Target, a DUF1801 domain-containing protein from Actinomycetota: MRVDASTIPEYFEAAGDRESDLREIDRIITQAAPDLKRQLFVGPSITMIGYGEMTWERPSGSGVWPLLGVALQKHYFAVYVAATRDGVMLAEHYSDRLGKTNNGKSCIRFRRVSDIDETEFANAVTDAVAWAEVQEERFGRNCAVPLLDGTGTE

Starting design, an 87-residue minibinder: NGKEFVEKLKEKLEELYEEEYGKISNDEAFFKMVAIFFEVPAEDDDDHEDAYDDVLAEFIIYFILNPDATFQEYVNYLIDLALDEFQ

Backbone model:
């Protein structure tokens, strides 16, 4: 969802009644992955808090994407996870372990932070970091994950 | 039934793929295709904006995880997902 925010503090304010839940999601991620650069990611249709930064390139275009993204959607939180474990996308891997969630292959959806198993969610975050740490060795050009300062775009 | 969904998905993907694909960015053609098959509205419908975002994210993440993949391979992946859901 597009959100009228240009900074992370503004994004928290935009959450309105859901601000405390969003801050708790952020706390869980930053405690599990303290070395990921947190930044506001402003894409063509999604405004979100991004953790880490990766590049992608296709004949149709290129851009940047976070390793983990937390989006305010109209009726739920969406957590996008751009990582795998044992050949399975992490959101799918955790689909029956996170409590009251509706997972896609790469997306964890829930209405309240109290709906999720905090320990398993932190484990998913830790697994995403582990995946990211070996990417440079594996691909050379594929998923560059700058674990430091970057800006979301496009 | 699931077979009908898969055939409808395939027909719509072939239609979009055969229309002047080079004139439409890969992202635009992809979003139109997915919007038709998953009943995700055009990008101006607020009631389905969340589904559109999740589809966009899945597209980007797929190519991050499969950087050498072609668009056709992604289409085949979507067809396989649809078949698995209707087993």
């Amino acid at each position: 969802m597009r959100v009228d925010a240009s900074t992370i503090p503004e994004y928290f304010e935009a959450a309105g009644d859901r601000e405390s839940d969003l801050r708790e999601i952020d706390r869980i991620i930053t405690q599990a992955a303290p070395d990921l650069k947190r930044q506001l990611f402003v894409g063509p249709s999604i405004t979100m808090i991004g953790y880490g930064e990766m590049t992608w390139e296709r004949p149709s275009g290129s851009g940047v994407w976070p390793l983990l993204g937390v989006a305010l959607q109209k009726h739920y939180f969406a957590v996008y996870v751009a990582a795998t474990r044992d050949g399975v996308m992490l959101a799918e891997h955790y689909s029956d372990r996170l409590g009251k969630t509706n997972n896609g292959k790469s997306c964890i959806r829930f209405r309240r932070v109290s709906d999720i198993d905090e320990t398993e969610f932190a484990n998913a975050v830790t697994d995403a970091v582990a995946w990211a740490e070996v990417q440079e060795e594996r691909f050379g050009r594929n998923c560059a994950v700058p674990l430091l300062d970057g800006t979301g775009t496009e | 039934n699931g077979k009908e969904f898969v055939e409808k998905l395939k027909e719509k993907l072939e239609e979009l793929y055969e229309e002047e694909y080079g004139k439409i960015s890969n992202d635009e053609a992809f979003f139109k295709m997915v919007a038709i098959f998953f009943e995700v509205p055009a990008e101006d419908d607020d009631d389905h904006e969340d589904a559109y975002d999740d589809v966009l994210a899945e597209f980007i993440i797929y190519f991050i995880l499969n950087p050498d993949a072609t668009f056709q391979e992604y289409v085949n992946y979507l067809i396989d997902l649809a078949l698995d859901e209707f087993q």

The binder laid its third helix across the target's strands and neighboring loops. At one end, binder D47, D50, D53 and D54 met a polar patch around target Q73, K74, Y76 and R109. Further along, binder A57, I60, I61, I64 and L65 covered a largely nonpolar surface including target W56, W65, Y80, M89 and W131. All structures and binding outcomes here were computed, and none was measured. Every swap was made in the binder, starting from the baseline, the best design up to that point.

The first variant, Y to F at position 52 with I to E at position 61, was predicted to impair binding. Y52 had rested against target S45, and I61 against target W65, A82 and S106. The variant could not be placed reliably, but a charge pressed against tryptophan seemed a likelier cost than the missing hydroxyl.

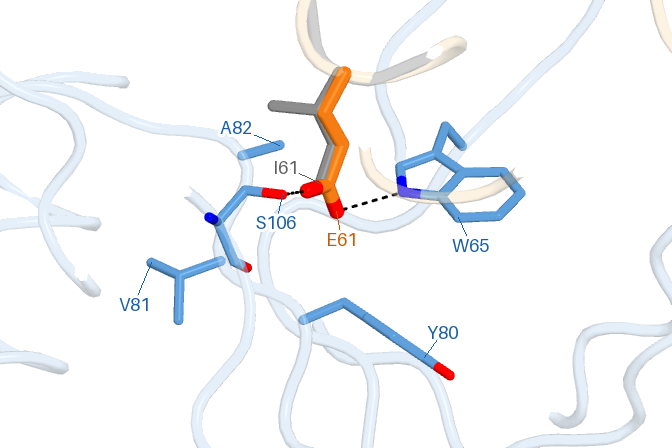
I to E at position 61 near target W65, A82 and S106, with the old side chain gray, the new one orange and target residues blue. The close-ups each come from a single predicted structure, whose polar contacts are dashed; only those that persist from model to model count as bonds in the text.

Swapping D to E at both positions 27 and 46 left predicted affinity about level. The longer E27 formed a salt bridge with target R58 and a hydrogen bond with S60, where D27 had made no stable contact. E46 paired with target K74, which D46 had only grazed. Binder I60 lost target W56, perhaps offsetting these gains.

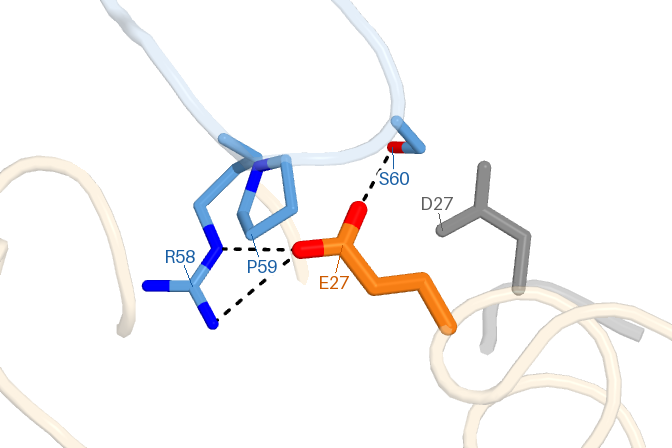
D to E at position 27 near target R58 and S60, with the old binder overlaid on the new pose.

D to N at position 50 with L to R at position 65 was computed to be unfavorable. D50 had hydrogen-bonded to target Q73 and the K74 backbone, while L65 had nestled against target T84, M89 and W131. No dependable pose emerged. Removing an acid beside lysine or bringing a charge to a nonpolar patch could each have been responsible.

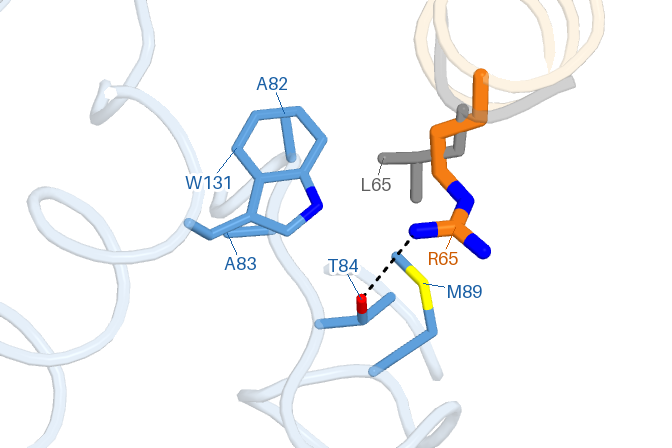
L to R at position 65 near target T84, M89 and W131.

With L to P at position 56 and T to I at position 70, predicted affinity fell steeply. L56 had only brushed target S45 and I46, and T70 target R58, so little direct contact was at stake. Proline lacks the backbone NH a helix needs and probably distorted the main binding helix, consistent with the variant's uncertain placement.

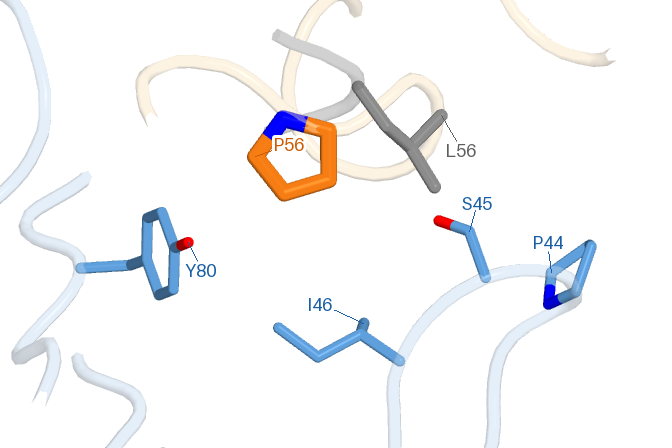
L to P at position 56 near target P44, S45 and I46.

E to L at position 20 with A to N at position 57 scored much like the baseline. Position 20 stayed off the interface. N57 kept alanine's contacts with target W65 and Y80 and added I46. The binder shifted, bringing its E58 to the target backbone at S106 and C107 but giving up packing on M54, W56 and R58, an apparently even trade.

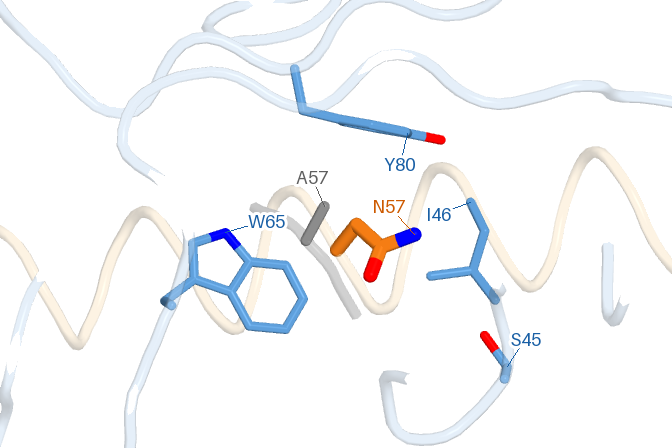
A to N at position 57 near target I46, W65 and Y80.

V to L at position 40 with D to S at position 80 was predicted to improve binding. Neither position held a stable target contact before or after, although binder D46 and D50 gained hydrogen bonds to target H75. Any effect was presumably indirect, and the contacts did not show which swap mattered. Both entered the baseline.

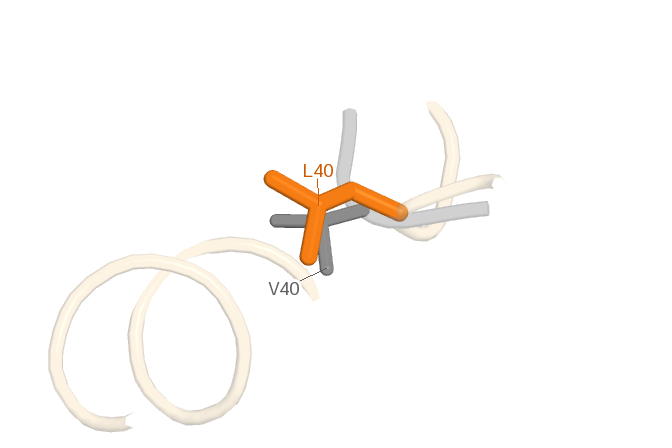
V to L at position 40, with no target residue close enough to be drawn.

The variant with E to Q at position 14 and A to S at position 57 was far inferior by the score. Position 14 made no lasting target contact, and S57 sat against target W65 and Y80 just as alanine had. The contacts left the drop unexplained, and since asparagine had been tolerated here, polarity alone was a poor explanation.

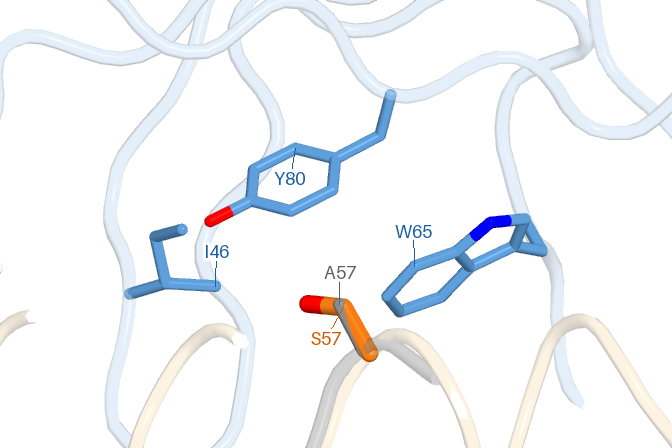
A to S at position 57 near target I46, W65 and Y80.

Predicted affinity fell with D to Q at both positions 47 and 54. Q47 leaned on target Y76 instead of bonding to H75. D54 had hydrogen-bonded to target Q73, Y76 and Y80 and formed a salt bridge with R109, whereas neutral Q54 had just a hydrogen bond to R109 and contact with C107. The pose moved and binder D50 lost bonds too, suggesting that the acids had held this end in register.

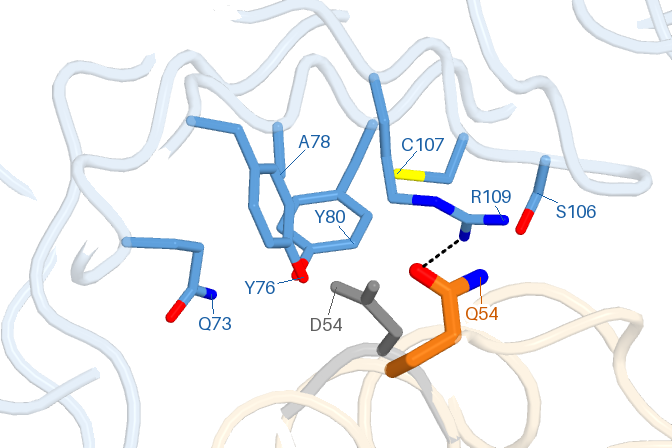
D to Q at position 54 near target Q73, Y76, Y80 and R109.

I to R at position 64 with L to Q at position 65 was computed to be highly unfavorable. I64 had covered target M54, W56 and W65, and L65 target A83, T84, M89 and W131. The model found no convincing arrangement, plausibly because strongly polar side chains would have to shed water to occupy that greasy surface.

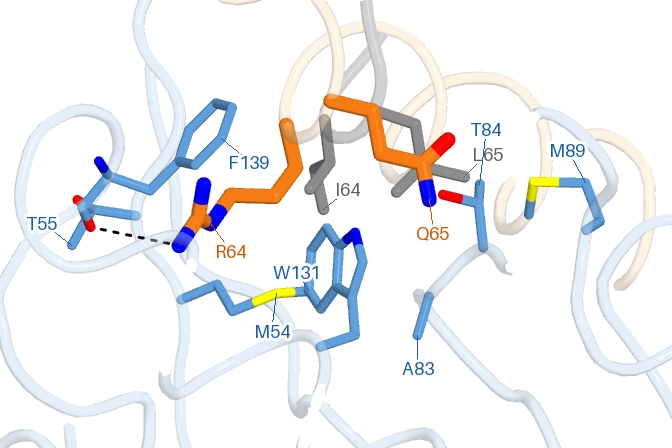
I to R at position 64 and L to Q at position 65 near target M54, M89 and W131.

L to A at position 65 with Y to F at position 77 was predicted to improve binding greatly. A65 gave up leucine's packing and hydrogen-bonded to target R138 through its backbone. F77 settled against target K105, which Y77 had scarcely reached, perhaps because a ring without a hydroxyl better suited the lysine's hydrocarbon stem. Binder F38 also gained target P44, and binder E49 paired with target K74. The credit could not be divided, and both swaps were carried forward.

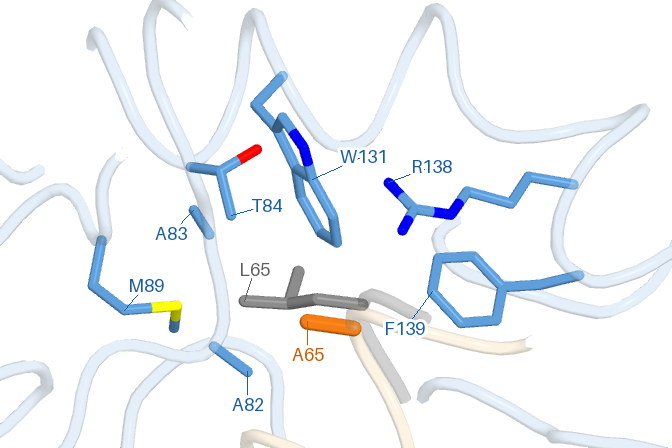
L to A at position 65 near target M89, W131 and R138.

Predicted affinity rose with E to Q at position 58 and A to L at position 65. Q58 retained glutamate's hydrogen bonds to the target backbone at K105 and S106, which need no charge, and packed against S106 as well as C107. The restored leucine traded the R138 bond for target A82, M89 and W131, while binder D84 gained a salt bridge to target K105. This became the baseline, and it suggested that alanine had not been essential to the previous gain.

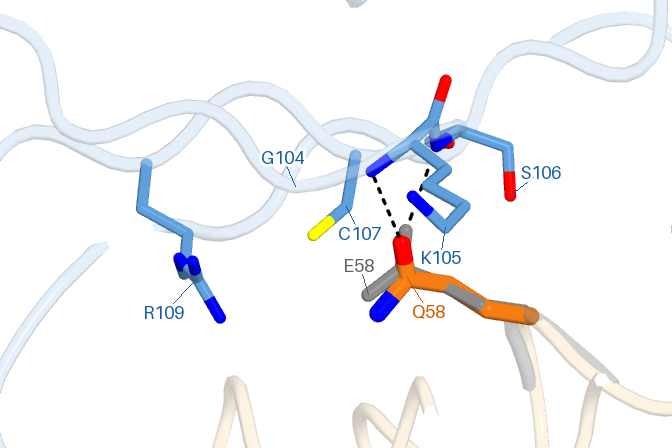
E to Q at position 58 near target K105, S106 and C107.

D to N at position 54 with F to Y at position 77 was markedly inferior by the score. N54 still bonded to target Y76 and Y80 but lost Q73 and the R109 salt bridge, and Y77 only skimmed target K105 and M89. The binder shifted, and its D27 lost the hold it had by then acquired on target R58 and S60. Either swap might have driven the decline.

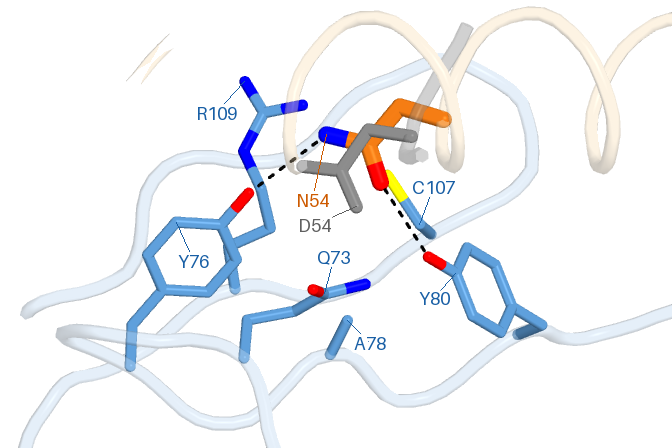
D to N at position 54 near target Q73, Y76, Y80 and R109.

Pairing D to N at position 54 with A to S at position 57 was predicted to impair binding severely. N54 kept only its bond to target Y80, and binder D50 loosened from target Q73, K74 and H75. S57 still touched target W65 and Y80. Losing the charge opposite R109 was a plausible cause, but S57 had also appeared in an earlier steep drop.

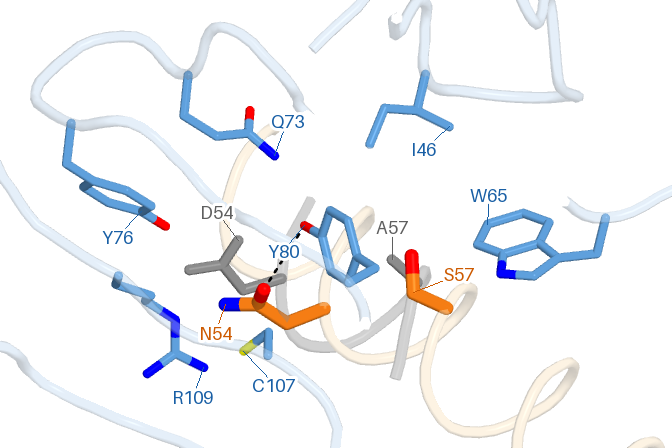
D to N at position 54 and A to S at position 57 near target W65, Y76, Y80 and R109.

For E to K at position 15 with F to Y at position 77, predicted affinity dropped sharply. Position 15 had no stable target contact in either form. Y77 again withdrew from target K105, while binder Q58 lost its bonds to the target backbone and binder F38 left target P44. This pointed toward the hydroxyl as a liability, although the distant charge reversal could have contributed.

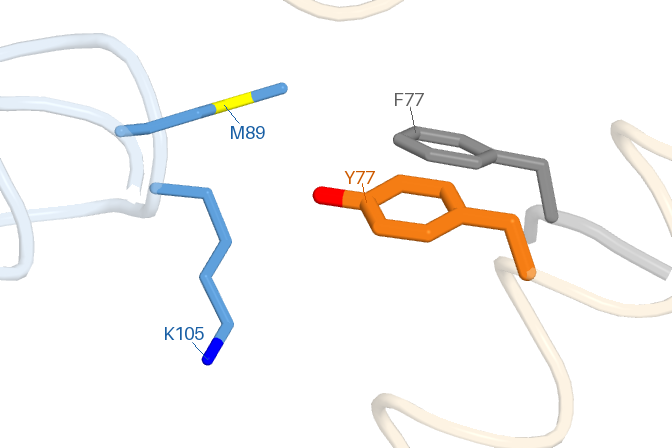
F to Y at position 77 near target M89 and K105, with the old binder overlaid on the new pose.

D to L at position 50 with L to W at position 65 was computed to be strongly unfavorable. L50 lay against target M1, Q73, K74 and Y76 without any of aspartate's hydrogen bonds. W65 on the binder touched target A82 and W131 and bonded to A82 and R138, but missed M89. An unsatisfied polar loop, an oversized ring or both may have been to blame.

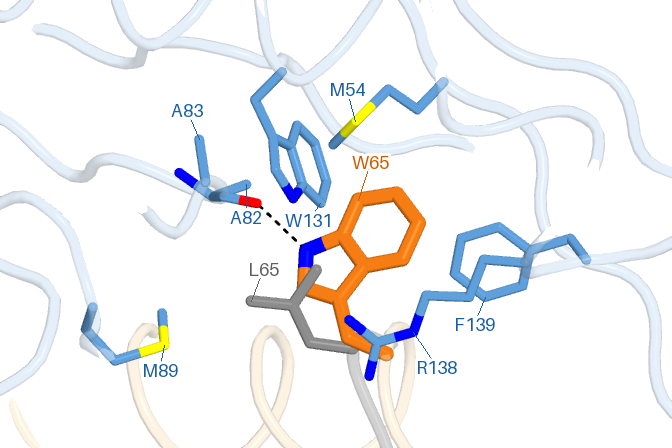
L to W at position 65 near target A82, M89, W131 and R138.

F to Y at position 38 with S to T at position 80 made little difference to the score. Y38 only grazed target P44, where F38 had packed, and threonine stayed as marginal to target K105 as serine. Binder D84 lost its salt bridge to that lysine, so these edge contacts appeared dispensable.

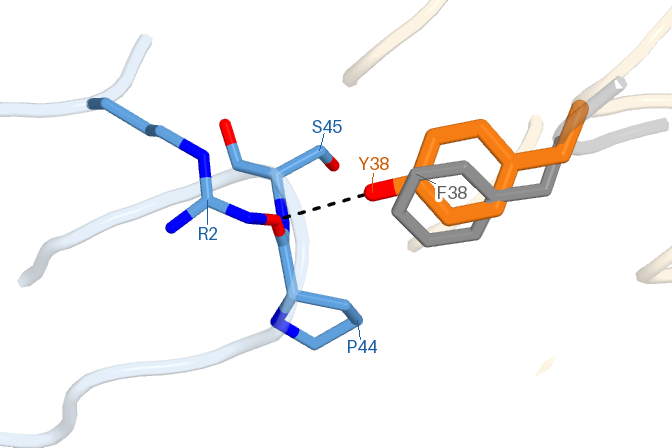
F to Y at position 38 near target R2, P44 and S45.

Predicted binding held steady with A to T at position 57 and N to Y at position 66. T57 preserved contact with target W65 and Y80, suggesting room for more than a methyl group. Y66 reached target M89, whereas N66 had been at the fringe of R58. Extra packing by binder I61 and F77 may have balanced lost bonds to target Q73 and K105.

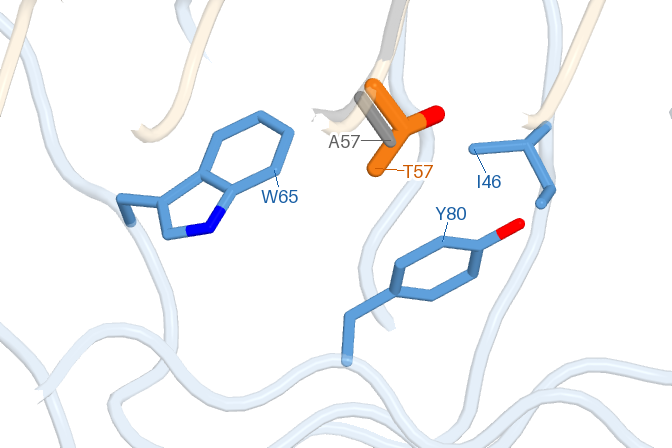
A to T at position 57 near target I46, W65 and Y80.

D to N at position 53 with S to W at position 80 was computed to be roughly neutral. N53 bonded to target S45 and Q73 but let go of M1 and I46, so its polar role seemed not to require a charge. W80 gained packing on target K105, while the salt bridges from binder E49 and D84 disappeared.

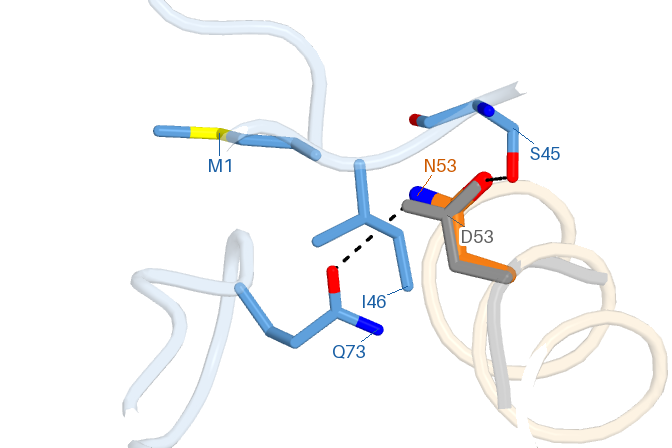
D to N at position 53 near target M1, S45, I46 and Q73.

The best design overall was the baseline established when Q58 arrived and L65 returned: NGKEFVEKLKEKLEELYEEEYGKISNDEAFFKMVAIFFELPAEDDDDHEDAYDDVLAQFIIYFILNPDATFQEYVNFLISLALDEFQ

It differed from the start by V to L at position 40, E to Q at position 58, Y to F at position 77 and D to S at position 80. It was far superior by the score, and its predicted interface was confident.

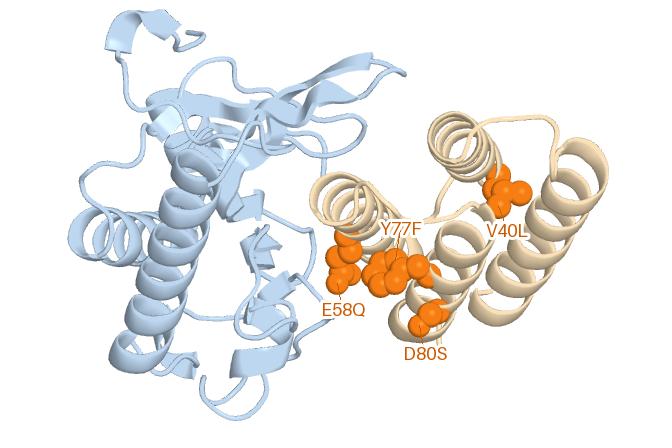
The final complex, with the target pale blue, the binder pale orange and side chains that differ from the start as orange spheres.

Since swaps always came in pairs, preferences at single positions remained inferences. Against this target, the predictions favored an intact binder helix with an acidic end and a nonpolar end. Aspartate suited position 50, against the target's Q73 to Y76 loop, and position 54, where it joined target Y76, Y80 and R109. Aliphatic side chains at 60, 61, 64 and 65 covered the surface around target W56, W65, M89 and W131, though alanine was also workable at 65. Glutamine at 58 and phenylalanine at 77 suited the target loop around K105, and position 57 accepted alanine, threonine or asparagine.

The predictions disfavored variants with neutral residues at 50 or 54, charged or strongly polar residues at 61, 64 or 65, tryptophan at 65, proline at 56, serine at 57 or tyrosine in place of F77. Extra salt bridges at the rim brought no dependable predicted benefit.